The target is a TusA family sulfurtransferase from Bartonella.

Target sequence: MRRLLRRQANHKQRNRSGNYLVVEKSFIYDLCGLKCPLVLLKARKKRHLLPNNITLVILSDDPLAPLDIANYCQHNNYDFKKRLENHIHHLFIIPRQNT

Starting nanobody, numbered sequentially along the chain: EVQLVESGGGLVQPGGSLRLSCAASGRTVSSYNMAWFRQAPGQEREFVAGILSRRGSPLYADSVRGRFTNSRDNSKNTLYLQMNSLRAEDTAVYYCAAIRGGDGGMSTYPSEYYYWGQGTLVTVSS

All structures and binding changes here are computed predictions, not measurements.

## Step 1: D103→P and G104→L

In the binder's CDR3, D103 formed a salt bridge with target K46, and G104 made a backbone hydrogen bond with target D30. With D103→P and G104→L, the binder was predicted to grip about as well, so the parent sequence stayed. The pose shifted and the K46 bridge disappeared, but L104 kept the backbone bond and met target Y29, while binder R54 reached D30. Gains and losses may have cancelled.

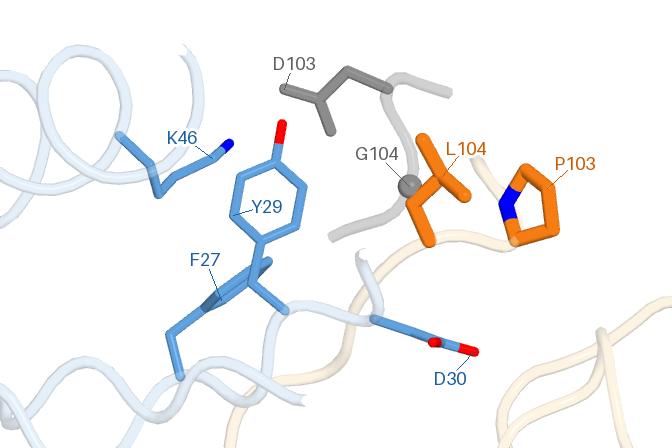
G104→L and D103→P near target Y29, D30 and K46, with old side chains gray, new ones orange and target residues blue. Only one of the repeated predictions is pictured each time, with dashes for its possible hydrogen bonds; the text goes by what most predictions agree on, which may be fewer bonds.

## Step 2: S107→N and T108→N

Further along CDR3, S107 grazed target S26 and F27, while T108 hydrogen-bonded to the S26 backbone and lay against S26 and I28. Compared with the parent sequence, the binder carrying S107→N and T108→N showed a predicted gain in affinity and replaced it. In a shifted pose, N107 remained peripheral, but N108 added a hydrogen bond to the target's E24 backbone. The longer amide probably suits this exposed backbone, although neither mutation was tested alone.

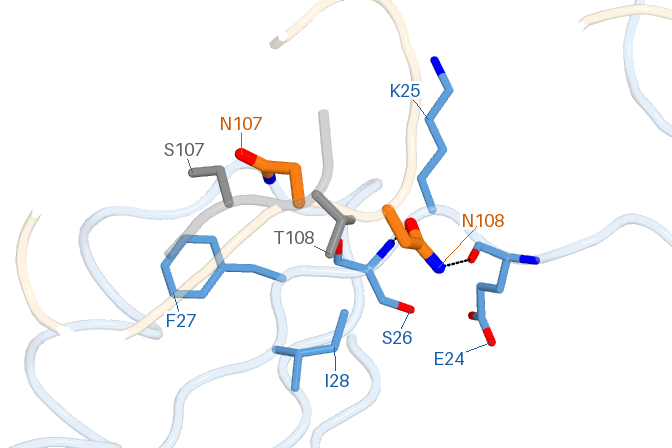
T108→N and S107→N beside target E24 through I28.

## Step 3: S57→A and Y109→L

S57 in CDR2 hydrogen-bonded to target D30, and Y109 in CDR3 rested on target K25 and I54. On this prediction, S57→A and Y109→L would make binding much weaker. Alanine lacked the hydroxyl for D30, leucine reached only K25, and N108 lost its E24 bond as the pose moved. Either shortened side chain could have been responsible.

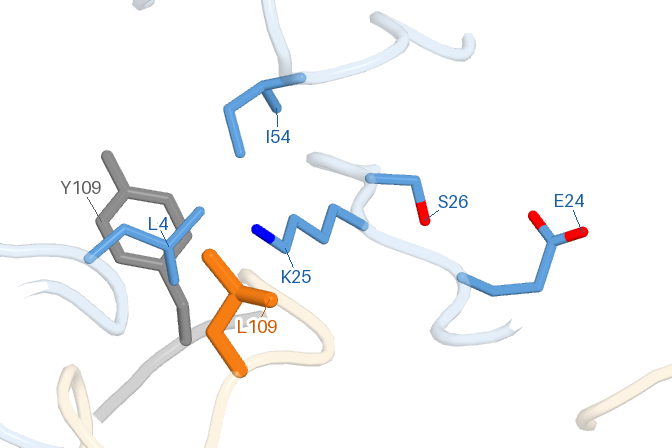
Y109→L near target K25 and I54.

## Step 4: L59→F and Y114→Q

The binder's L59, in CDR2, touched target I28, while Y114 in CDR3 had no stable contact. Placed in the parent sequence, L59→F and Y114→Q shifted predicted binding favorably, and both were carried forward. With the pose adjusted, F59 spanned I28, V57 and H90 on the target's sheet, and binder M106 settled against I28. Q114 made no steady contact, so broader coverage by the ring is the likelier explanation.

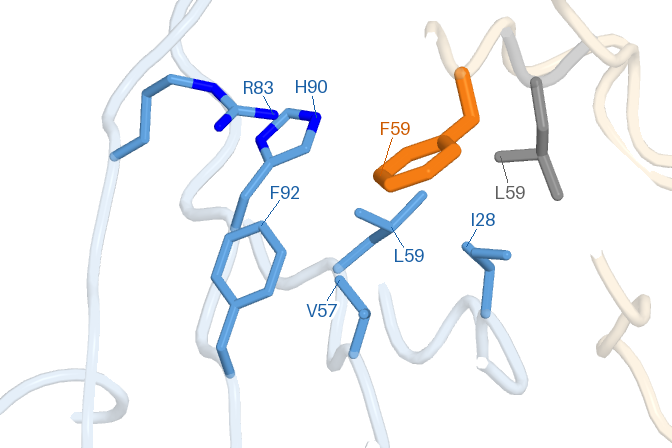
L59→F against target I28, V57 and H90.

## Step 5: R55→T and G104→I

R55 in CDR2 formed a salt bridge with target D30 and lay against C32, while G104 bonded to the D30 backbone. With R55→T and G104→I, the modelled grip was far poorer. T55 hydrogen-bonded to D30 and I104 met Y29, but binder S57 lost its D30 bond. Binder R54 took over the salt bridge, apparently without making up for the rearrangement.

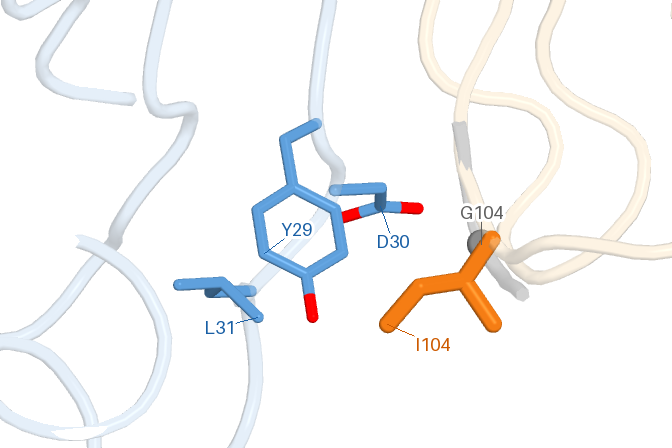
G104→I beside target Y29, D30 and L31.

## Step 6: R54→G and R100→G

Neither R54 in CDR2 nor R100 in CDR3 touched the target consistently. Relative to the parent sequence, the binder carrying R54→G and R100→G showed essentially unchanged predicted affinity and was not adopted. The glycines made no steady contacts either, suggesting that these arginines contributed little.

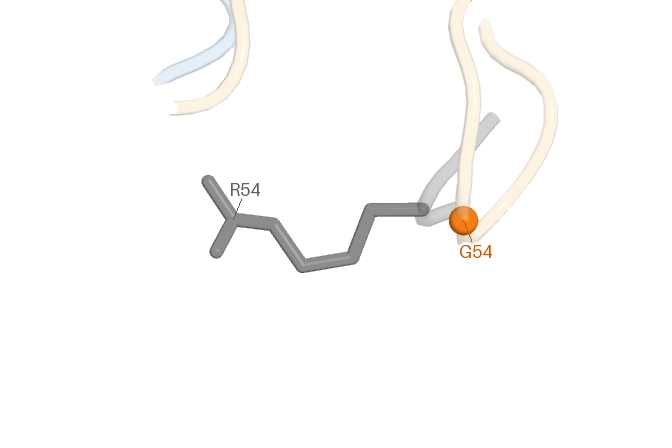
R54→G, with no target residue close enough to be drawn.

## Step 7: F59→Q and N107→E

Binder F59 covered target I28, V57 and H90, and N107 brushed S26 and F27. F59→Q and N107→E were predicted to make binding weaker. E107 leaned on F27, but Q59 retained only I28, and framework R65 lost its packing against target R83 and E85. A flexible polar chain was probably a poor substitute for the ring.

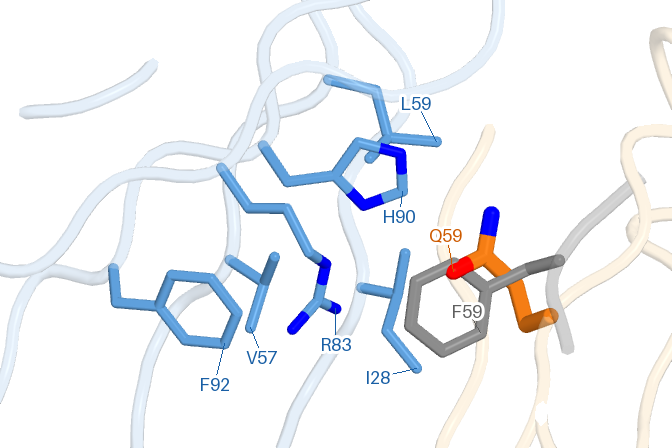
F59→Q facing target I28, V57 and H90.

## Step 8: F59→N and Y109→G

These binder aromatics sat on separate target patches, F59 on I28, V57 and H90, and Y109 on K25 and I54. Introducing F59→N and Y109→G shifted predicted binding sharply for the worse. Both patches were vacated, the pose moved, and framework D62 lost its salt bridge with target R83. The rings likely helped seat the whole binder.

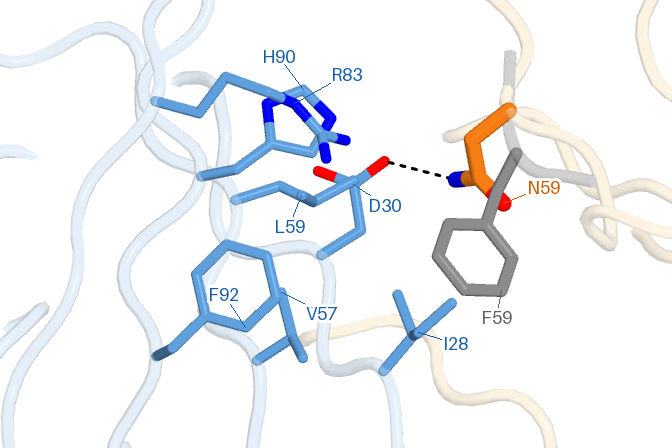
F59→N near target I28, V57, L59 and H90.

## Step 9: R55→F and S57→E

Both CDR2 residues engaged target D30, R55 by charge and S57 through its hydroxyl. With R55→F and S57→E, the binder was expected to hold the target much less tightly. F55 merely rested against D30, and E57 only skimmed target L59 and I88. The aspartate had lost these polar partners and gained an acidic neighbor, a plausible cause.

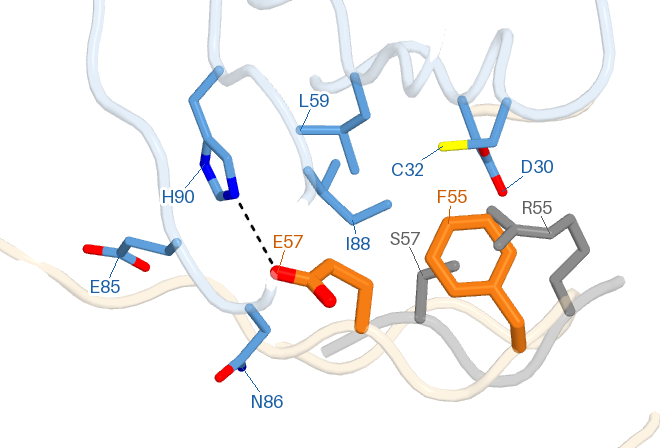
R55→F and S57→E around target D30, C32, L59 and I88.

## Step 10: S57→Y and G105→F

Binder S57 bonded to target D30, while G105 in CDR3 lightly touched F27, I28 and Y29. Against the parent sequence, the variant with S57→Y and G105→F lost predicted affinity. Y57 traded D30 for target L59, I88, H90 and the E85 backbone, and F105 met F27 and Y29. However, the pose shifted and binder F59 came off V57 and H90, so the new bulk seems to have displaced useful packing.

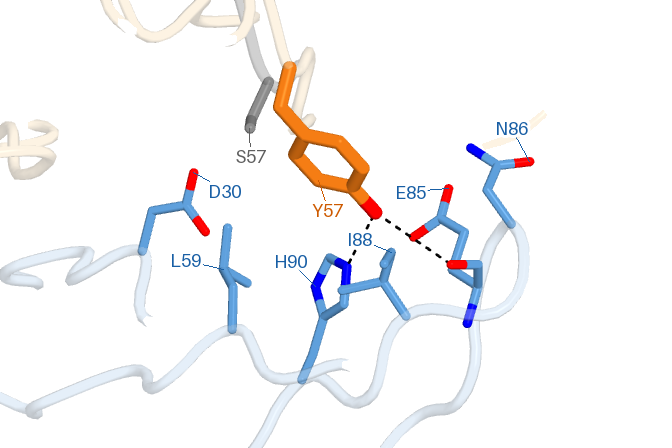
S57→Y among target D30, L59, E85, I88 and H90.

## Step 11: D103→I and G104→I

Binder D103 paired with target K46, and G104 with the D30 backbone. In the model, D103→I and G104→I would weaken binding greatly. The salt bridge vanished, while I104 kept the backbone bond and touched Y29. Those changes resembled the tolerated ones in step 1, so contacts alone do not explain the drop. Isoleucine's branching next to the backbone may have strained the loop.

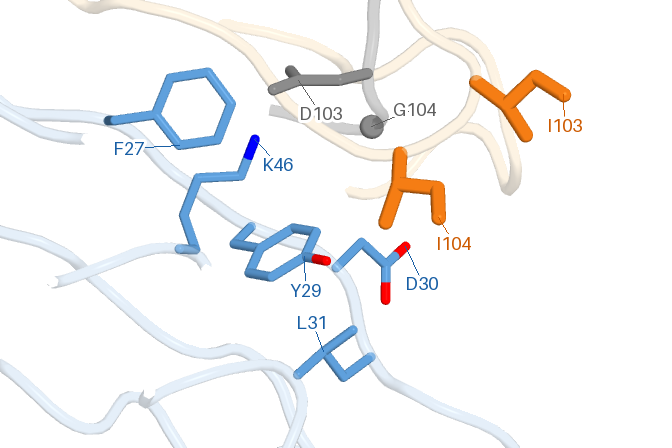
G104→I and D103→I near target Y29, D30 and K46.

## Step 12: G104→I and N108→V

Binder G104 bonded to the target backbone at D30, and N108 at E24 and S26. Added to the parent sequence, G104→I and N108→V moved predicted binding strongly in the unfavorable direction. I104 again met Y29. V108 kept the main-chain pairing with S26 and touched I28 but could make no side-chain hydrogen bonds, and binder Y109 left I54. The missing amide may have mattered, though every variant with I104 had fared badly.

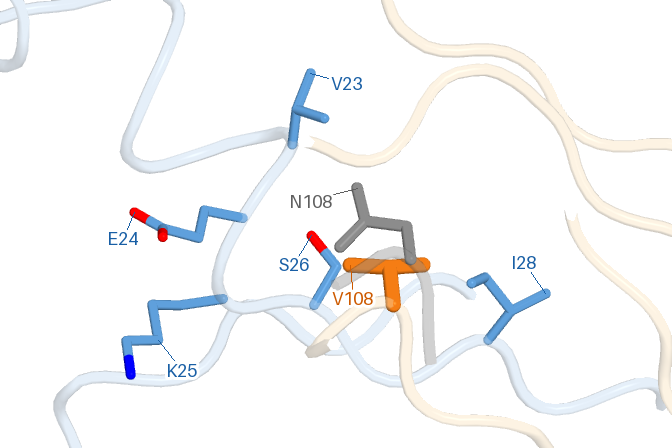
N108→V beside target E24, S26 and I28.

## Step 13: F59→L and M106→A

Binder F59 lay across target I28, V57 and H90, while M106 in CDR3 met I28 with both backbone and side chain. With F59→L and M106→A, the computed grip was much looser. The restored leucine reached only I28, and A106 kept just the backbone bond. Thinner hydrophobic cover around I28 probably outweighed the contacts gained elsewhere.

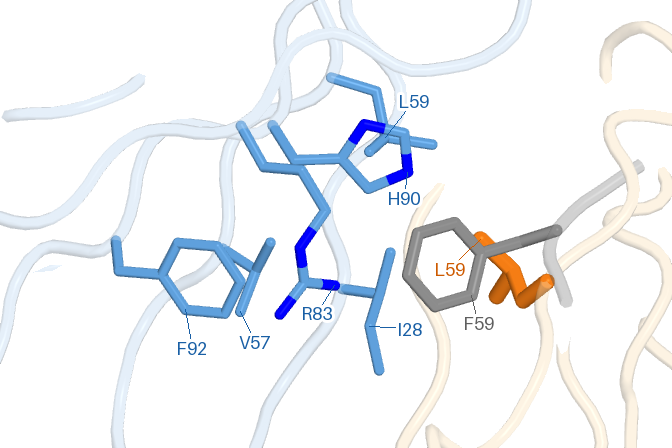
F59→L facing target I28, V57 and H90.

## Step 14: R54→G and P110→A

Neither R54 in CDR2 nor P110 in CDR3 had a lasting target contact. The binder carrying R54→G and P110→A showed higher predicted affinity than the parent sequence and took its place. Neither new residue engaged the target, but binder R55 gained a hydrogen bond to the target's C32 backbone. Since R54→G had been part of a neutral pair in step 6, removing the proline may have helped indirectly, perhaps by relaxing CDR3.

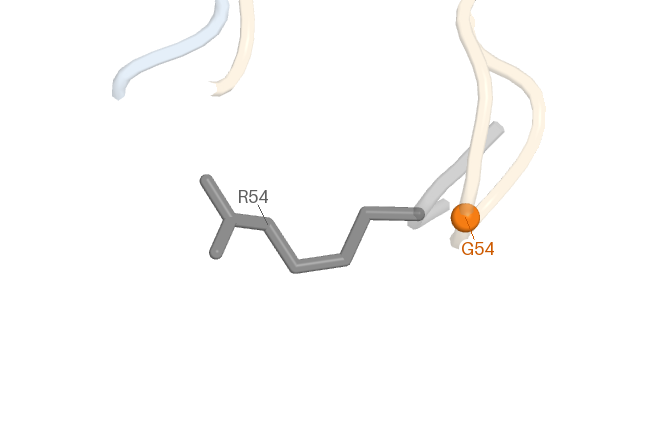
R54→G, with no target residue near enough to appear.

## Step 15: R55→I and F59→Y

Binder R55 now held target D30 and C32, and F59 still covered I28, V57 and H90. By this prediction, R55→I and F59→Y would reduce binding. Y59 preserved the ring's contacts, whereas I55 made no steady ones. That points to the lost arginine, although a cost from the added hydroxyl cannot be excluded.

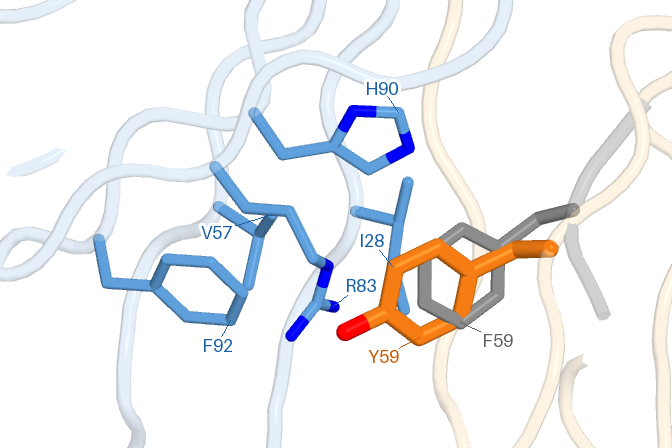
F59→Y against target I28, V57 and H90.

## Step 16: G105→T and Y109→E

Binder G105 skimmed target F27 through Y29, and Y109 lay on K25 and I54. In the parent sequence, G105→T and Y109→E shifted predicted binding unfavorably. T105 touched F27 and Y29, but E109 lost I54 and formed no salt bridge with K25. The pose moved, and binder D103 parted from target K46. The patch seems to suit a ring better than a charge.

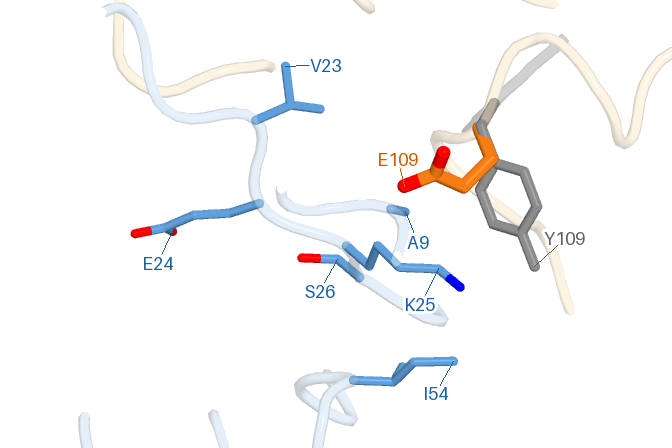
Y109→E near target K25 and I54.

## What the target wants

The best design came from step 14 and carried R54→G, L59→F, S107→N, T108→N, P110→A and Y114→Q. It was predicted to bind far better than the start, with a confidently modelled interface.

Final sequence: EVQLVESGGGLVQPGGSLRLSCAASGRTVSSYNMAWFRQAPGQEREFVAGILSGRGSPFYADSVRGRFTNSRDNSKNTLYLQMNSLRAEDTAVYYCAAIRGGDGGMNNYASEYQYWGQGTLVTVSS

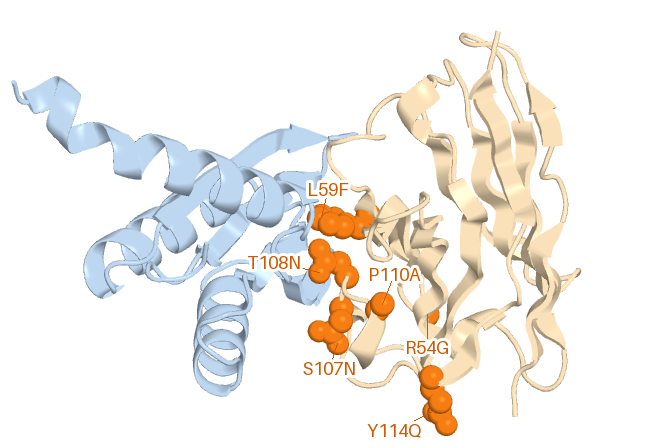
The final complex, with the target pale blue, the binder pale orange and side chains that differ from the start as orange spheres.

The predictions favor a CDR3 that pairs along the target's S26–D30 strand through the backbones of binder residues 104, 106 and 108, with asparagine at 108 also reaching target E24. They favor arginine at binder position 55 and serine at 57 as partners for target D30, phenylalanine at 59 over target I28, V57 and H90, and tyrosine at 109 over K25 and I54. Salt bridges from binder D62 to target R83 and binder D103 to target K46 complete the interface, though the latter could be lost without a net predicted cost in one variant.

Because mutations came in pairs, individual effects remain inferences. On that basis, the predictions argue against shrinking either aromatic, removing the polar partners of D30, trimming binder M106, enlarging binder G105, or placing isoleucine at 104, where leucine was tolerated. Extra contacts did not pay when established ones were lost.